Designing a minibinder against the flavin reductase StyB

A tyrosine on a β-strand is the landmark of this site on StyB, the NADH-dependent flavin reductase subunit of styrene monooxygenase. A short helix and its flanking loops lie alongside.

Target sequence: MQRASPASFREAASRFATGVTVLTALDEHGRVCGMTANSFVTVSLSPPTVLVSVKPGRVHRAISATGRYCVNVLPDHGRELSRHFASQPNTGATPDCEIVDGLPRLQGCLAYFACEVIQYVDVSDHTLIIAEVSTCDHRDTTPLVFFSSRYHRGAGVPVER

Starting 80-residue minibinder: SDTDYFEEETAEALLAALRPILTPAQLAEIAAAFGRGQGRAARWRDRAGRRVRVNVFRSLEDGTYQAHIHYLPSRSELRQ

Predicted starting complex, target first:
Amino acid sequence: MQRASPASFREAASRFATGVTVLTALDEHGRVCGMTANSFVTVSLSPPTVLVSVKPGRVHRAISATGRYCVNVLPDHGRELSRHFASQPNTGATPDCEIVDGLPRLQGCLAYFACEVIQYVDVSDHTLIIAEVSTCDHRDTTPLVFFSSRYHRGAGVPVER
Amino acid sequence: SDTDYFEEETAEALLAALRPILTPAQLAEIAAAFGRGQGRAARWRDRAGRRVRVNVFRSLEDGTYQAHIHYLPSRSELRQ
């Protein structure tokens, strides 16, 4: 086996289809910030526990300062929302959101997880942020999917019995 | 306004700064986490019995050890 390069790793990793999430939090000034993430993992049911991998930045600082954040699972029409939050927080405009129990929620998402951090694990240039879920919500609609470095609308046709 | 912030160059210095606020057991949990290269977050009752949310970690941006302590409202304050 050859040593993985950044390029070959990125190509192989892109074949793992994911949903798309936006992590949202309030910064120290009470302003909404967010970042697009496809590193979201559901870790445990009991207790409800999730994980995200984040680089240093405004959202990481907001989460670290408060110990709280929201995971917003993007719907199939959420490509532009994903791109907005992926470009890093140099934009002043925040898409439609509401504050629920002190956390920003983006309108129109198919699932929400209100998260309370329990652990930070530094790995290279990322922090794994492990959190218990205090409340969650969902709706029956189709997801935005990321696969082979492209956005896809929905999960395709279900596999029949 | 109900937040204390600490930033120190070493884990030992951060733990010393937290000693007046947190219990020895809580400090031991934080020390153990730092010994594993990890940060810790928890809802606790501090030395004075106050409800707190504690977030402690090492910053990847500058290598400092940081703590945020949020003092949470009591149950009676939540019922107004």

All structures here are computed, and each mutation's effect comes from comparing predicted interfaces, with nothing measured. Every design is built on the best one so far, which I call the working design.

1. For the R53L variant, we'd expect binding to be far weaker than the starting design's. Binder R53 sits on a strand, forms a salt bridge with target E116 and lies against target R68 despite their like charges. Leucine yields no reliable model of the complex, plausibly because it cannot pair with the glutamate.

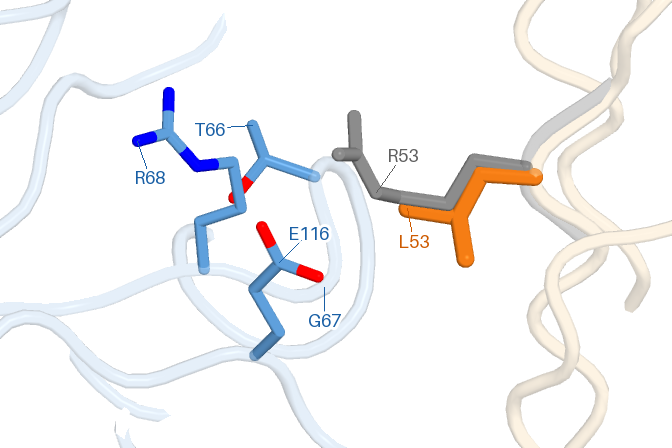
R53L overlaid on the earlier pose near target R68 and E116, with the old side chain gray, the new one orange and target residues blue. These views use one predicted model apiece and draw its polar contacts as dashes; some don't hold up in repeat predictions, and the text doesn't count them.

2. R53N: predicted binding deteriorates sharply versus the working design. Again the binder cannot be placed with any certainty. Asparagine is polar but short and neutral, so the two replacements together suggest that arginine's reach and charge matter for engaging target E116.

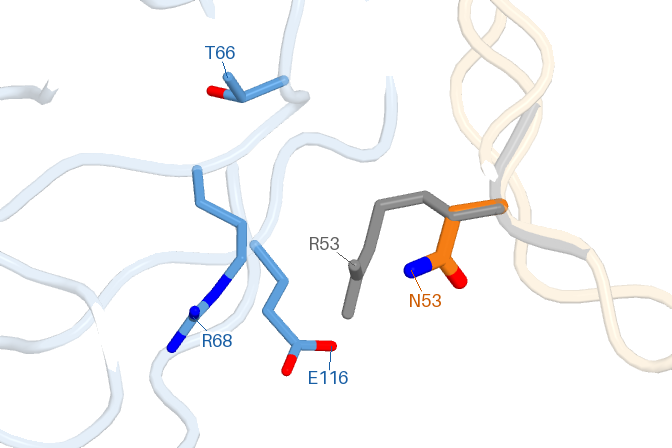
R53N overlaid on the earlier pose, with target T66, R68 and E116.

3. When you put H68Y into the binder, predicted affinity for the target rises. This strand position rests on A65 of the target helix both before and after, so the contacts alone don't explain the gain. The larger ring may cover the alanine's methyl group better. H68Y joins the working design.

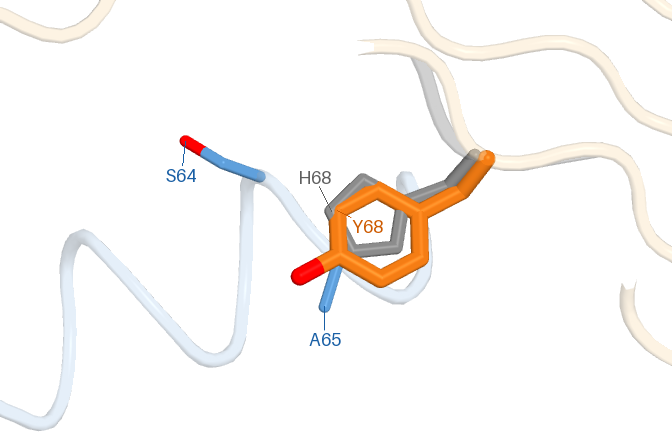
H68Y beside target S64 and A65.

4. For the A41L variant, we'd expect much weaker binding than the working design's. Binder A41 touches target V117 and I118 and makes a backbone hydrogen bond with I118, pairing the two proteins' strands. With leucine there is no dependable pose. The neighbors are hydrophobic, but there is probably too little room for it.

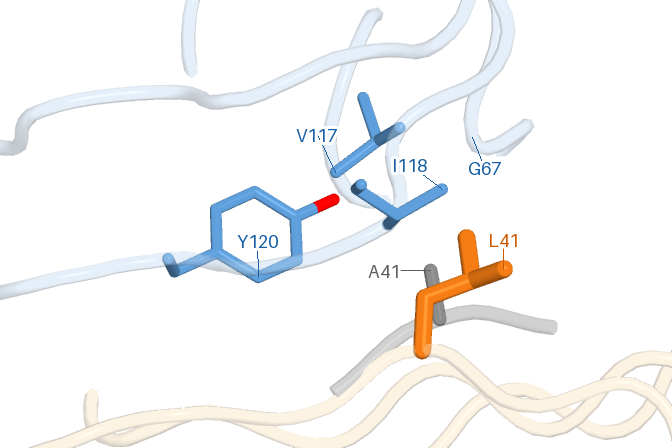
A41L with target G67, V117, I118 and Y120.

5. Q38E: predicted binding holds steady. In this binder loop, glutamate hydrogen-bonds to target Q119 and leans on V121 just as glutamine does, which fits their similar shapes. Elsewhere, binder L60 loses touch with target H126 at no evident cost. The working design keeps Q38.

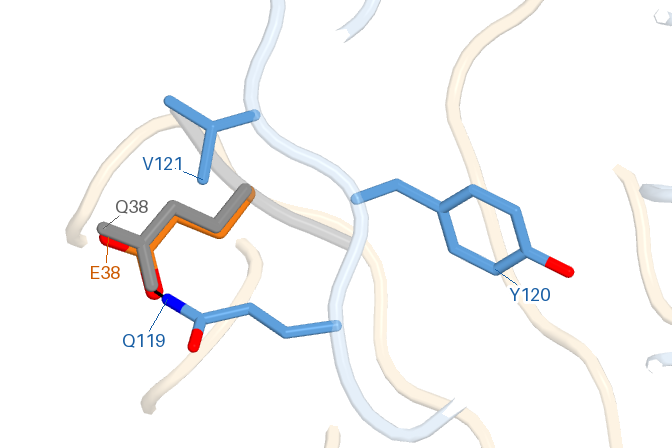
Q38E next to target Q119, Y120 and V121.

6. When you put L60F into the binder, modelled affinity stays about the same. L60, in another binder loop, lies against target P56, D122 and H126. Phenylalanine keeps the first two contacts, which apparently suffices, but it offers no advantage and is not carried forward.

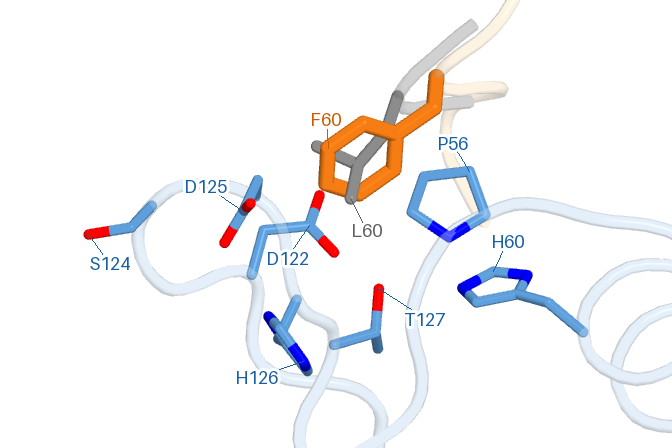
L60F among target P56, D122 and H126.

7. For the L60G variant, we'd expect binding to be far weaker. Glycine only grazes target P56 and gives up the other leucine contacts. A new hydrogen bond from binder E61 to the backbone of target G57 doesn't compensate. The likely costs are lost nonpolar contact and a floppier loop.

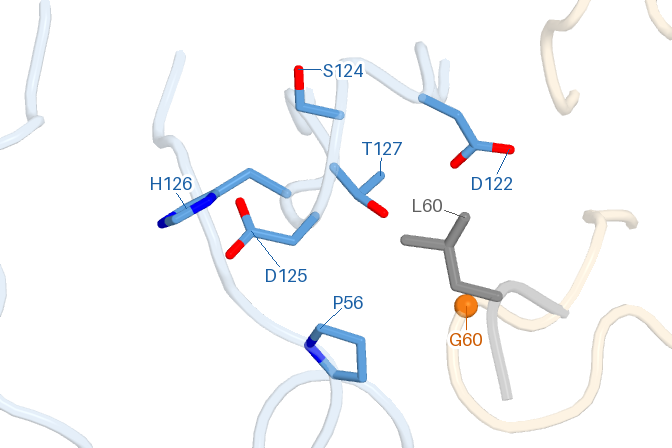
L60G with target P56, D122 and H126.

8. G37V: predicted binding falls steeply. Binder G37 is a loop residue that just brushes target D122, and the valine version has no trustworthy pose. So faint a contact explains little. Perhaps the loop needs a backbone conformation that glycine adopts easily and a β-branched residue resists.

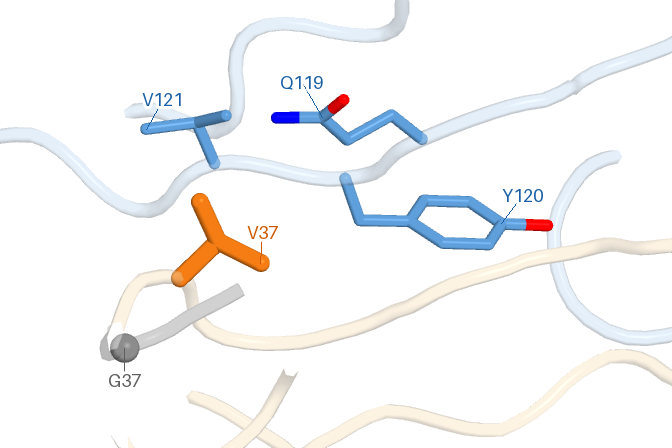
G37V near target Q119, Y120 and V121.

9. When you put F57R into the binder, predicted affinity holds. From its strand, binder F57 contacts target S64 and Y120, the landmark tyrosine. Arginine stays on Y120, leaves S64, and adds a salt bridge to target D122 and a hydrogen bond to T127. These polar gains seem to roughly offset the missing ring, and F57 stays.

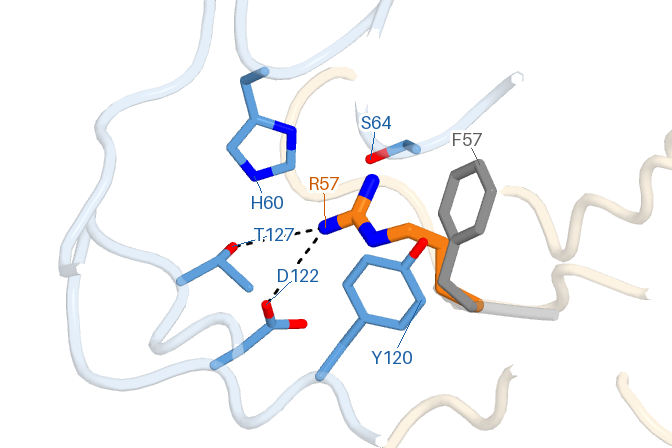
F57R with target S64, Y120, D122 and T127.

10. For the A41N variant, we'd expect binding to be much weaker. The alanine's fit against target V117 and I118 gives way to a complex that cannot be modelled convincingly. Since polar asparagine and nonpolar leucine fare alike, size is the likelier problem.

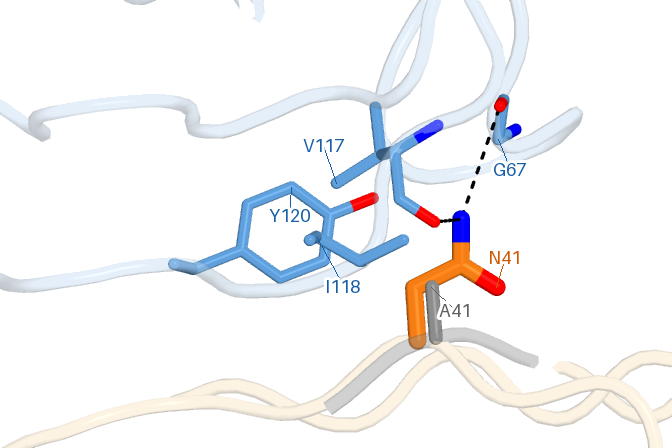
A41N facing target V117, I118 and Y120.

11. R40K with L60Y: predicted binding deteriorates versus the working design. Binder R40, on the pairing strand, hydrogen-bonds to the backbone of target I118, whereas lysine only skims I118 and Y120. Tyrosine at binder position 60 keeps target P56 but trades D122 and H126 for D125, and binder F57 slips off target Y120. Neither mutation is tested alone, so the blame can't be assigned.

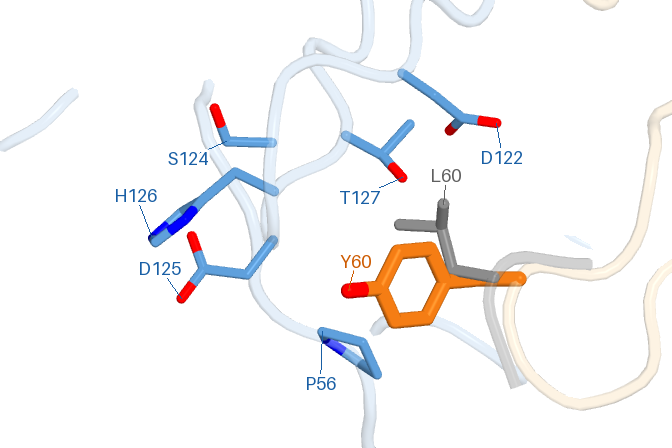
L60Y with target P56, D122, D125 and H126.

12. When you put N55D into the binder, predicted affinity drops a long way. Binder N55, on the same strand as R53, hydrogen-bonds to target Y120, while aspartate gives no credible pose. The shapes are nearly identical, so I suspect the cost of burying a negative charge that lacks the amide's ability to donate hydrogen bonds.

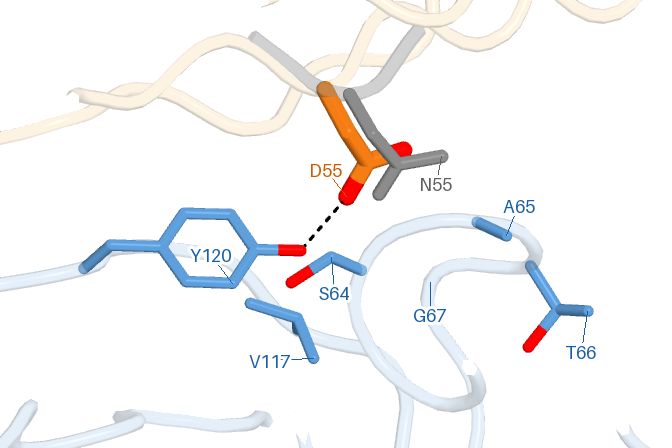
N55D with target S64, G67 and Y120.

13. For the variant combining Q38E and L60P, we'd expect binding to be stronger than the working design's. Binder E38 keeps the contacts with target Q119 and V121. Proline stays on target P56 and exchanges D122 and H126 for target H60. Binder E61 now also nestles against target R61, though binder N55 loses its hydrogen bond to target Y120. Q38E alone is neutral, which points to the proline, perhaps through a stiffer loop, although it may depend on E38. Both mutations are carried forward.

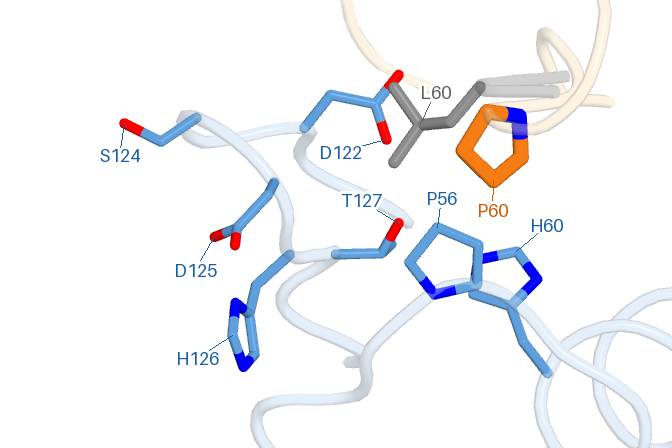
L60P with target P56, H60, D122 and H126.

14. A41G: predicted binding improves over the working design. Glycine gives up alanine's side-chain contacts with target V117 and I118 but keeps the backbone hydrogen bond to I118, and binder N55 regains its bond to target Y120. Together with the leucine and asparagine results, this suggests that the strands pair best with no side chain in the way. A41G is kept.

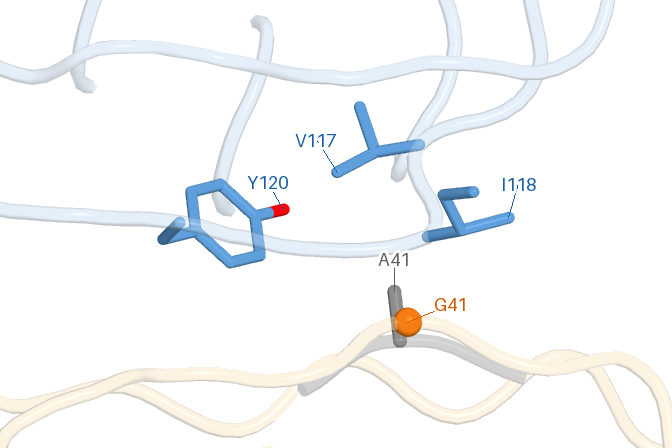
A41G opposite target V117, I118 and Y120.

15. When you put G39N into the binder, predicted affinity falls sharply. Binder G39 makes the other backbone hydrogen bond of the strand pairing, to target Y120. Asparagine leaves the complex without a well-defined pose, probably because this spot is also too tight for a side chain.

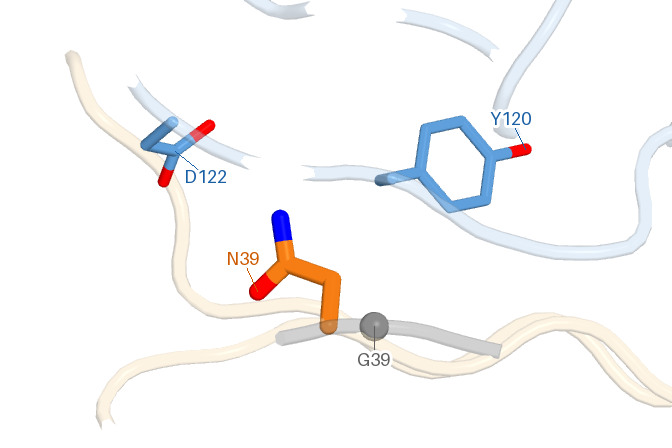
G39N beside target Y120 and D122.

16. For the E38P variant, we'd expect binding to be weaker. Proline touches target Y120, V121 and D122 but loses glutamate's hydrogen bond to Q119. Binder N55 also picks up a hydrogen bond to the target S64 backbone and contacts with G67 and Y120. These additions apparently can't make up for the lost bond, or for a constrained backbone just before the pairing strand.

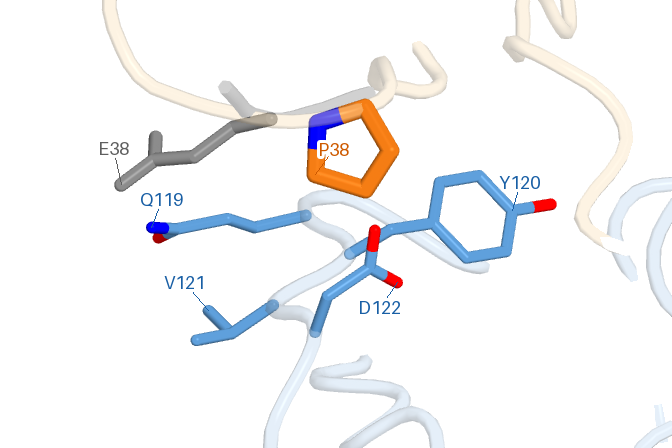
E38P along target Q119, Y120, V121 and D122.

17. Y68L: predicted binding declines versus the working design. Leucine rests on target A65 just as tyrosine does, so the contacts don't show why. With histidine also trailing tyrosine, a broad aromatic face may suit this patch of helix best.

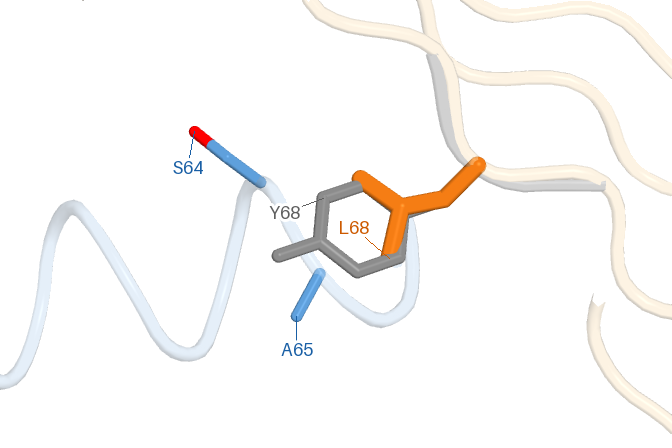
Y68L beside target S64 and A65.

The best design overall is design 14, which carries Q38E, A41G, L60P and H68Y. Its interface is modelled with confidence, and it is predicted to bind far better than the starting design.

Final sequence: SDTDYFEEETAEALLAALRPILTPAQLAEIAAAFGRGEGRGARWRDRAGRRVRVNVFRSPEDGTYQAYIHYLPSRSELRQ

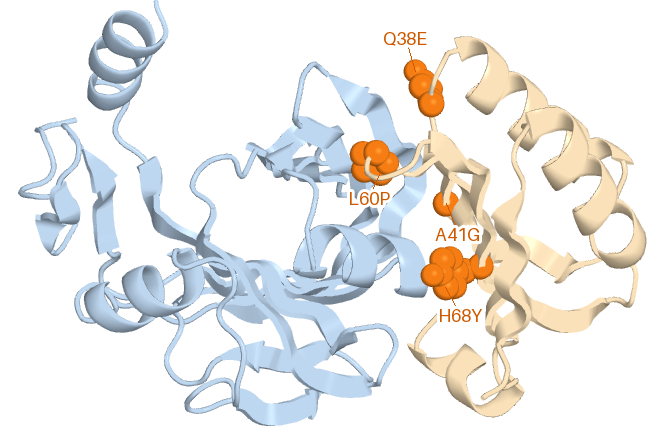
The final complex, with the target pale blue, the binder pale orange and the side chains that differ from the start as orange spheres.

So what does StyB want? The predictions favor a binder strand paired closely with the backbone of target I118 and Y120, with glycine at binder positions 39 and 41 and in the preceding loop at 37. Between them, binder position 38 does well with glutamine or glutamate reaching target Q119. They also favor arginine at binder 53, which joins binder R43 in pairing with target E116, and a neutral amide at binder 55 near target Y120.

Around that core, the models prefer tyrosine at binder 68 over target A65 and a nonpolar side chain at binder 60 against target P56, with proline plus E38 the best combination tried. Binder 57 accepts phenylalanine or arginine against target Y120. The things to avoid are added bulk at binder 37, 39 or 41, a shorter neutral residue at 53, aspartate at 55, proline at 38, glycine at 60 and leucine at 68.